Researcher: A tryptophan, with its broad aromatic ring, stands out at the site on our target, a bacterial helix-turn-helix transcriptional regulator.

The target sequence is: MVHNSNFCPDFHKAVELIGRRWSGAILREMLAGASRFTEIRSAIPEISDRMLSERLKELEAAGIVTRRVYAETPVRVEYLLTTKGGALEKVVTAIGEWAEEWCGGSPAKKDPAAAAPPPSLRSG

The starting 63-residue minibinder is: SNADEYEDAFMESQTAQEMLREISRLLEEGKVDEAVELFKEYFRLMAAFMAEMAAEEAAEEAQ

Here is the predicted structure of the unmutated complex.
Amino acid sequence: MVHNSNFCPDFHKAVELIGRRWSGAILREMLAGASRFTEIRSAIPEISDRMLSERLKELEAAGIVTRRVYAETPVRVEYLLTTKGGALEKVVTAIGEWAEEWCGGSPAKKDPAAAAPPPSLRSG
Amino acid sequence: SNADEYEDAFMESQTAQEMLREISRLLEEGKVDEAVELFKEYFRLMAAFMAEMAAEEAAEEAQ
């Protein structure tokens, strides 16, 4: 890309965010076409509204996601992957596939929340 | 919840931070497959850390 020098710091921040709980799950749902808060929220029933809002703000600040506001009644807000976010597609997809295999082969027994693989990888 | 606290603690560790920086470097070099493999190891370490923290807390509660 023509902006490689500015891309390096943003890319590290994106990698840190993918390493956070739920970020991978959110990005995977957006890659599958989800663009509204409620769509993403419904696809990841274990995430709270607060956590989803925080992750989307962090992803927006890192330039991975952009928020679009449409002046409609009611107001419509969409979250869309940027070119930078789309460039992470291969990483997010591979991690998500690995997490699904891990969950399917390793049933949790202790605490449902504590025994699950990292939630950011579990949602598919 | 305790899981959120354990995850945050792992991510603040020097080990996790060094791995994330190396993942970033691999991605910048176009070594996507290597970056993915390191990401998988990062998540394995996180899961192991969280399990160890939970076990340590359970042992303290048993005292």

Modeller: All the structures and outcomes we discuss are computed, and none is measured. The starting design is our first lead, though the predictions cannot place it reliably on the target.

Researcher: Can threonine in place of the binder's Ser1 be regarded as beneficial?

Modeller: No, it is predicted to be inconsequential. One small hydroxyl side chain succeeds another in the opening loop, and the binder's placement stays uncertain.

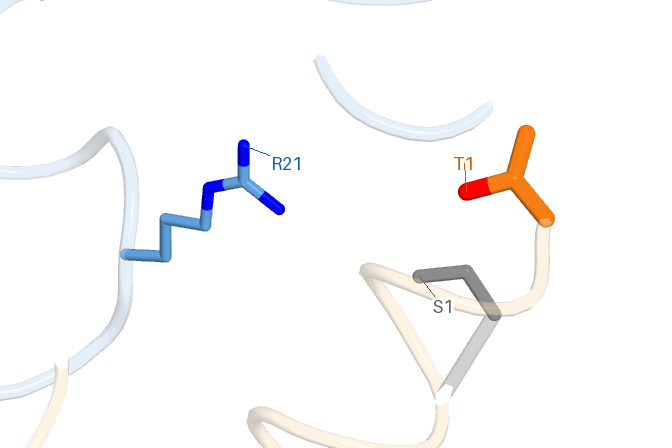
Threonine in place of Ser1, with target Arg21; old side chains are gray, new ones orange and target residues blue. Each close-up shows one of several predicted models, with close polar atoms joined by dashes; the description keeps to bonds found in a majority of the models.

Researcher: Would arginine in place of Lys40 hurt the binder's grip?

Modeller: No, predicted binding holds steady. The replacement preserves a positive charge on helix 3, and neither version docks convincingly. Lysine stays.

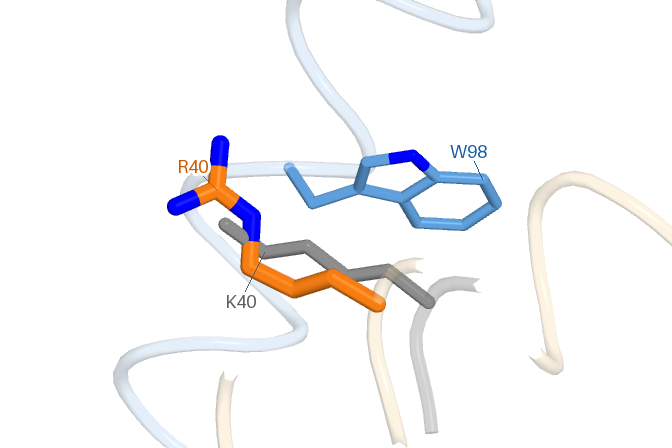
Arginine in place of Lys40, with target Trp98.

Researcher: Explain what arginine in place of Ala9, alanine in place of Ser24 and glutamine in place of Glu41 do together.

Modeller: They leave predicted binding unchanged. Each of the three helices is altered, yet no dependable interface appears, and the set is dropped.

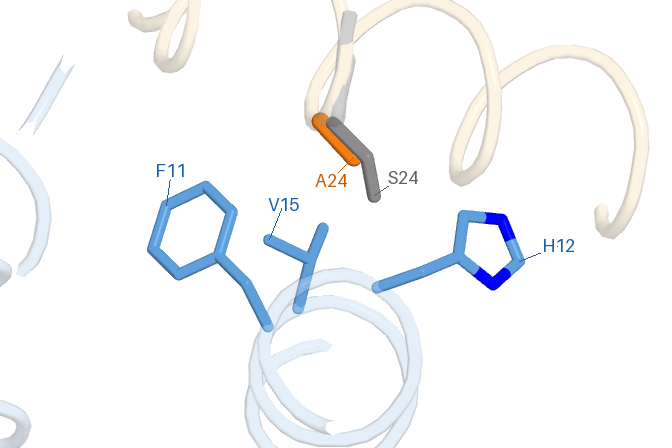
Alanine in place of Ser24, with target Phe11, His12 and Val15.

Researcher: What is the net effect of aspartate in place of Leu20?

Modeller: A net loss in predicted binding. There are no trustworthy contacts to explain it, but a short, charged side chain may destabilize helix 2 where leucine supports it.

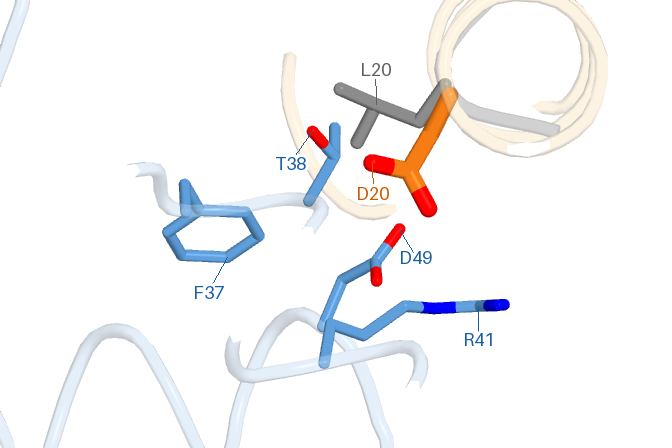
Aspartate in place of Leu20, with the old binder overlaid on the new pose and target Phe37, Thr38, Arg41 and Asp49.

Researcher: How would binding shift with glutamate in place of Lys40?

Modeller: It is not expected to shift. Reversing this charge matters as little as preserving it, at least in a binder with no settled position.

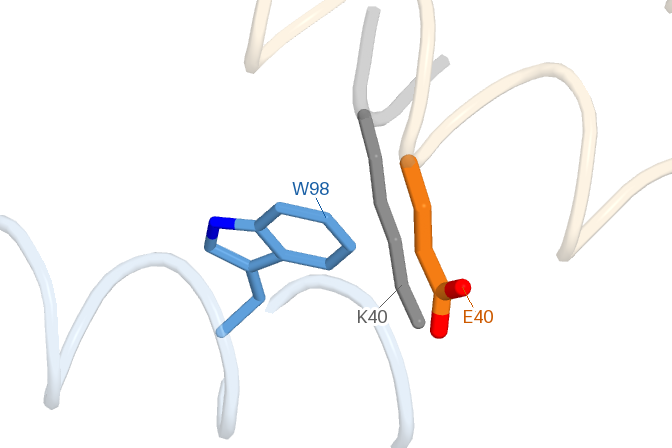
Glutamate in place of Lys40, with target Trp98.

Researcher: Is asparagine in place of Leu20 beneficial?

Modeller: No, it is predicted to be detrimental, with docking still unresolved. Since neutral asparagine and charged aspartate both lose ground, I infer that leucine's hydrophobic bulk or helical preference matters.

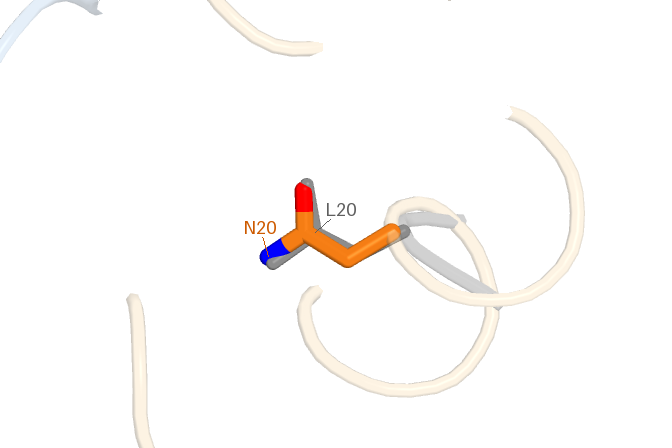
Asparagine in place of Leu20, with the old binder overlaid on the new pose.

Researcher: Would threonine in place of Ser13, methionine in place of Glu28 and histidine in place of Tyr42 hurt the grip?

Modeller: Yes, together they weaken predicted binding. They sit in a loop, helix 2 and helix 3 respectively. With no reliable complex, this trial cannot assign blame, and the starting design remains the current lead.

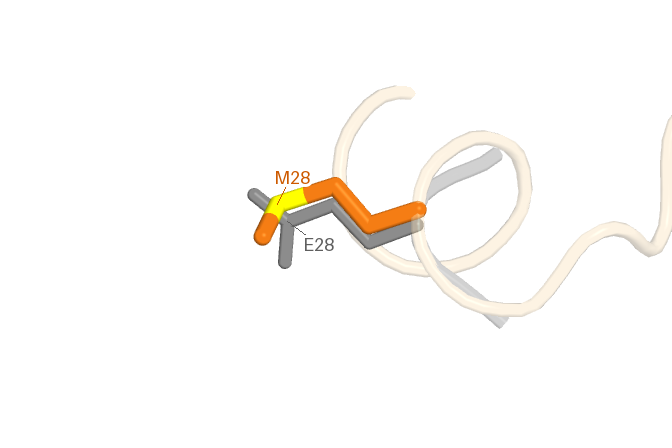
Methionine in place of Glu28, with the old binder overlaid on the new pose.

Researcher: What does lysine in place of Glu12 do?

Modeller: It leaves modelled binding about the same. Flipping this charge on helix 1 gives the binder no clearer place on the target, so glutamate stays.

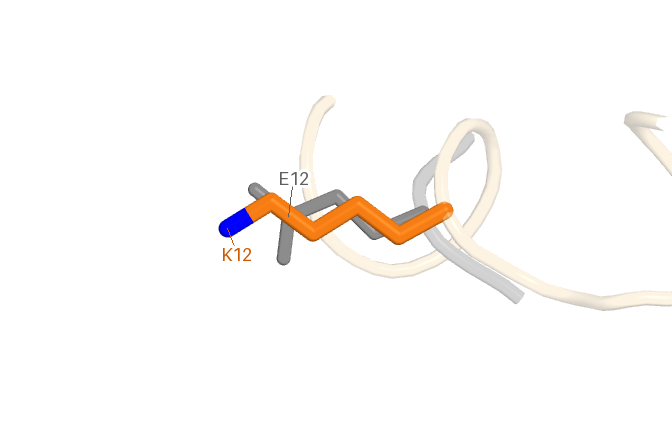
Lysine in place of Glu12.

Researcher: What is the net effect of histidine in place of Tyr42 alone?

Modeller: A large net gain in predicted binding, and this becomes the current lead. The binder now docks in a well-defined way. His42, on helix 3, rests against the target's Gly19 and hydrogen bonds to its backbone. Glycine has no side chain to shield that backbone, and the smaller histidine ring plausibly fits where tyrosine is too long. The same histidine is in the earlier losing trio, so one or both of its companions apparently cancel the benefit there.

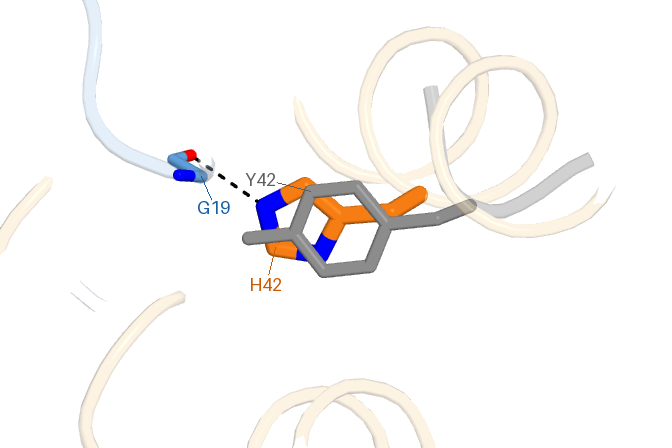
Histidine in place of Tyr42, with target Gly19.

Researcher: How would binding shift if that lead took on glutamine in place of Phe39?

Modeller: It is predicted to weaken sharply. Phe39, on helix 3, nestles against the target's Val15, Ile18, Val91 and Ile95. With glutamine, the defined docking disappears, probably because a polar amide covers that hydrophobic patch poorly. Phenylalanine stays.

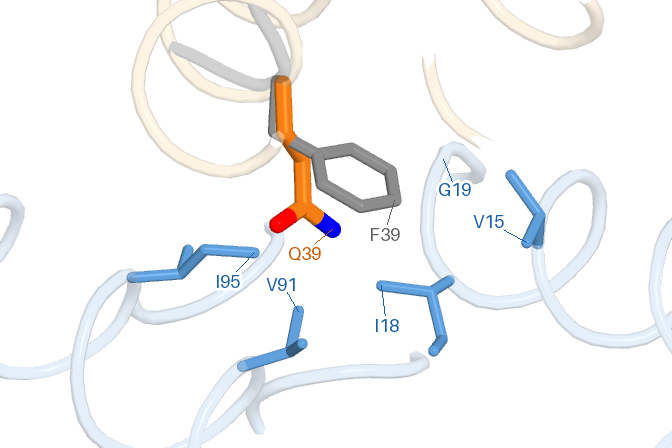
Glutamine in place of Phe39, overlaid on the earlier pose, with target Val15, Ile18, Gly19, Val91 and Ile95.

Researcher: Can alanine in place of Ser24, proline in place of Lys40 and glycine in place of Ala54 count as beneficial?

Modeller: No, the set is predicted to be highly detrimental. In the current lead, Ser24 touches the target's Phe11 and hydrogen bonds to its His12, Lys40 lies against its Trp98, and Ala54 makes no lasting contact. The variant has no reliable placement. Alanine cannot form that hydrogen bond, while proline and glycine may disrupt helix 3, but the trial cannot separate these effects.

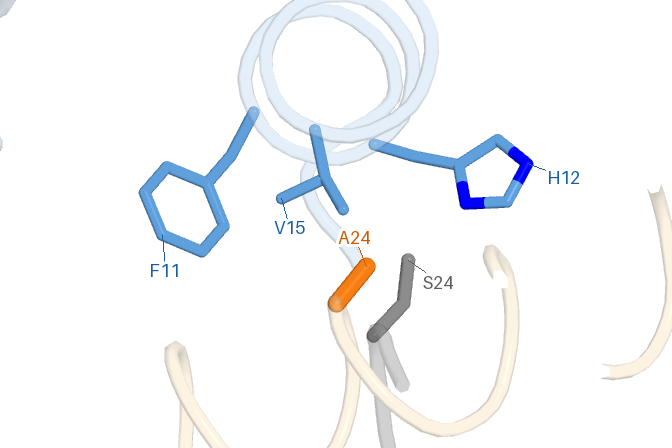
Alanine in place of Ser24, with target Phe11, His12 and Val15.

Researcher: Would glutamate in place of Ala3 hurt the grip?

Modeller: No, it improves predicted binding and joins the current lead. Ala3, on helix 1, only grazes the target's Arg21 and Ser123, whereas glutamate forms a salt bridge with that arginine. Its longer reach and complementary charge probably account for the gain.

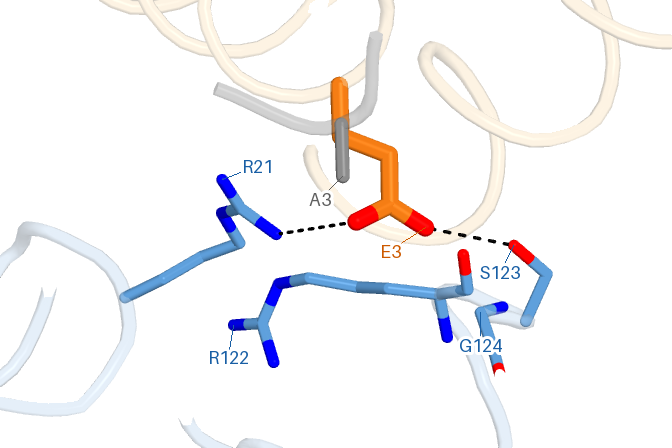
Glutamate in place of Ala3, with target Arg21, Arg122, Ser123 and Gly124.

Researcher: Explain what methionine in place of Asp8, isoleucine in place of Lys40 and histidine in place of Met50 do.

Modeller: They severely impair predicted binding and are discarded. Asp8, on helix 1, forms a salt bridge with the target's Arg20, while Lys40 and Met50, on helix 3, lean on its Trp98 and Arg21 respectively. The variant no longer docks convincingly. The lost charge or either altered shape could be responsible.

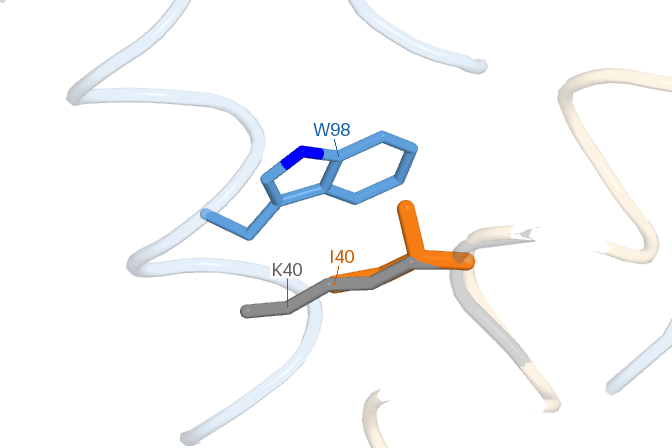
Isoleucine in place of Lys40, overlaid on the earlier pose, with target Trp98.

Researcher: What is the net effect of leucine in place of Ser24?

Modeller: A large net loss in predicted binding. Serine fits against the target's Phe11 and hydrogen bonds to its His12, but with leucine the whole arrangement becomes uncertain. Leucine lacks the hydroxyl and may also crowd the site, which suggests that a small polar residue suits it.

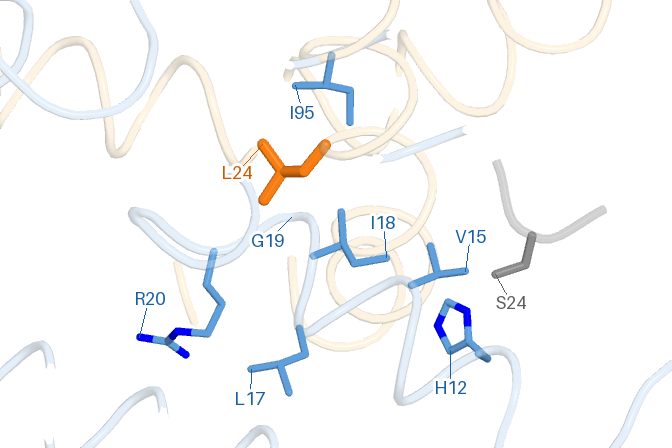
Leucine in place of Ser24, overlaid on the earlier pose, with target residues including His12 and Val15.

Researcher: How would binding shift with arginine in place of Gln17?

Modeller: No real shift is predicted, so the current lead stands. Neither side chain at this helix 2 position keeps contact with the target. Elsewhere, the binder's Ala47 comes to touch the target's Pro118, without evident benefit.

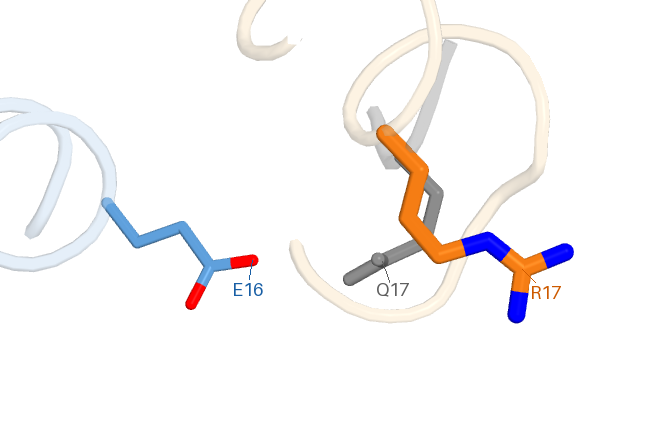
Arginine in place of Gln17, with target Glu16.

Researcher: Are arginine in place of Ala9, arginine in place of Gln17 and methionine in place of Glu28 beneficial together?

Modeller: Yes, they are predicted to be beneficial, and all three enter the current lead. Positions 9 and 17 have no persistent target contact before or after. Glu28 touches the target's Phe7 and Phe11, while Met28 touches only Phe11. Methionine may suit that aromatic neighbour better than a carboxylate does, but the contacts do not clearly explain the gain. Arg17 alone makes no difference, and neither of the others is tried singly, so the credit belongs to the set.

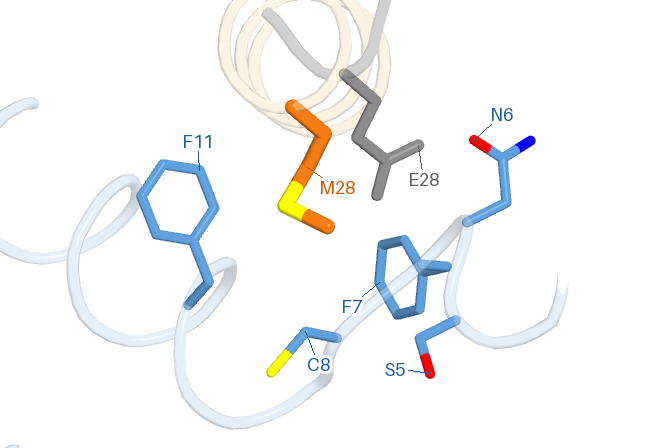
Methionine in place of Glu28, with target Ser5, Asn6, Phe7, Cys8 and Phe11.

Researcher: Would glutamine in place of Glu7 hurt the grip?

Modeller: Yes, it greatly weakens predicted binding. Glu7, on helix 1, forms salt bridges with the target's Arg20, Arg21 and Arg55, lies against the first two and hydrogen bonds to the backbone of Arg21. Glutamine is nearly the same size, yet the binder loses its defined position, which points to the negative charge as the crucial feature.

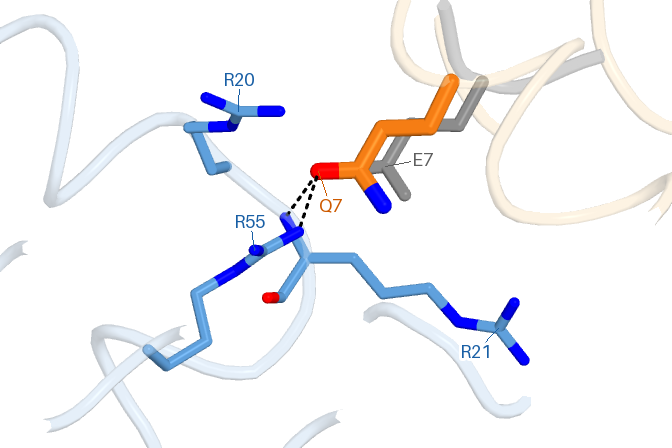
Glutamine in place of Glu7, with target Arg20, Arg21 and Arg55.

Researcher: What does histidine in place of Phe39 do?

Modeller: It badly impairs modelled binding. Phenylalanine's fit against the target's Val15, Ile18, Val91 and Ile95 gives way to uncertain docking. Histidine keeps a ring but, like glutamine, is smaller and more polar, so this patch seems to need hydrophobic bulk.

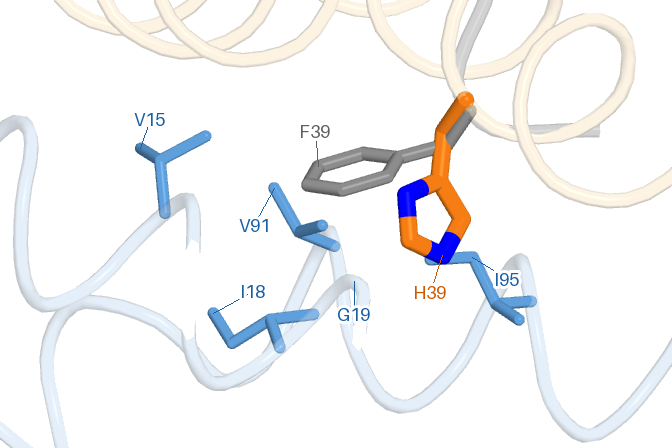
Histidine in place of Phe39, overlaid on the earlier pose, with target Val15, Ile18, Gly19, Val91 and Ile95.

Researcher: What is the net effect of glutamine in place of Glu29?

Modeller: No net effect is predicted, and glutamate stays. Neither residue engages the target steadily from this spot on helix 2, which probably explains why a replacement so costly at Glu7 is harmless here.

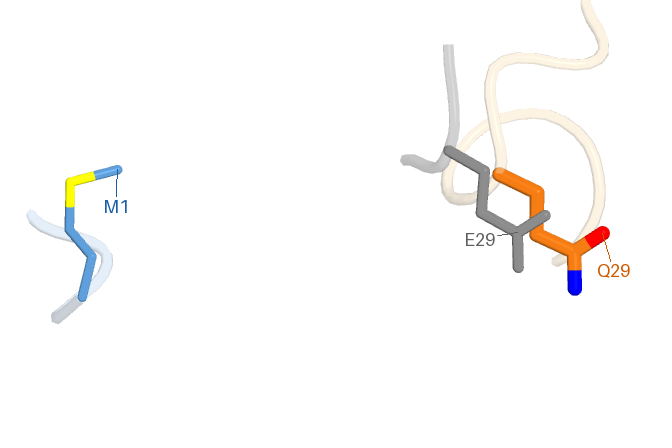
Glutamine in place of Glu29, with target Met1.

Researcher: Which design comes out best overall?

Modeller: The current lead, carrying Glu3, Arg9, Arg17, Met28 and His42. It is predicted to bind far better than the start, through a confidently modelled interface.

Its sequence is: SNEDEYEDRFMESQTAREMLREISRLLMEGKVDEAVELFKEHFRLMAAFMAEMAAEEAAEEAQ

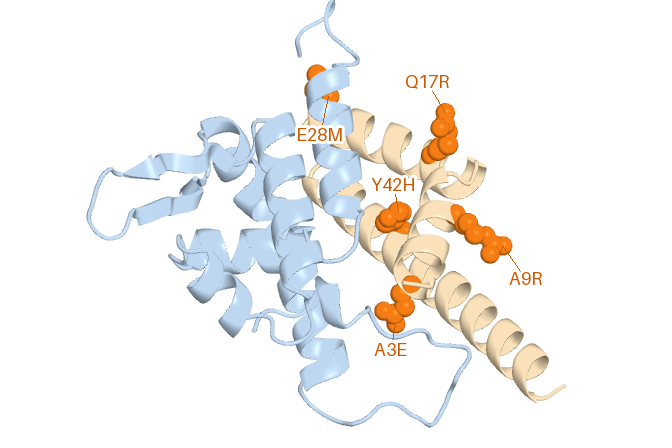
The final complex, with the target pale blue, the binder pale orange and side chains that differ from the start as orange spheres.

Researcher: What does this target want from a binder?

Modeller: The predictions favor histidine at binder position 42, against the backbone of the target's Gly19, and a large hydrophobic residue such as Phe39 on the neighbouring valine and isoleucine patch. They also favor an acidic face on helix 1, where Glu3, Asp4, Glu7 and Asp8 between them meet the target's Arg20, Arg21, Arg50 and Arg55. Single replacements support both glutamates. On helix 2, they favor a small hydrogen-bonding residue at 24, facing the target's His12, and leucine at 20.

In the modelled complex, the binder's Leu27 and Met28 also cover the target's Phe11, and its Lys40, Phe43 and Arg44 meet the target's Trp98, though no trial isolates their contributions to that interface.

The predictions disfavor polar residues at 39 or 20, tyrosine at 42, a bulky hydrophobic residue at 24 and loss of the charge at 7. Proline within helix 3 is probably also best avoided, although that evidence comes only from a combined trial.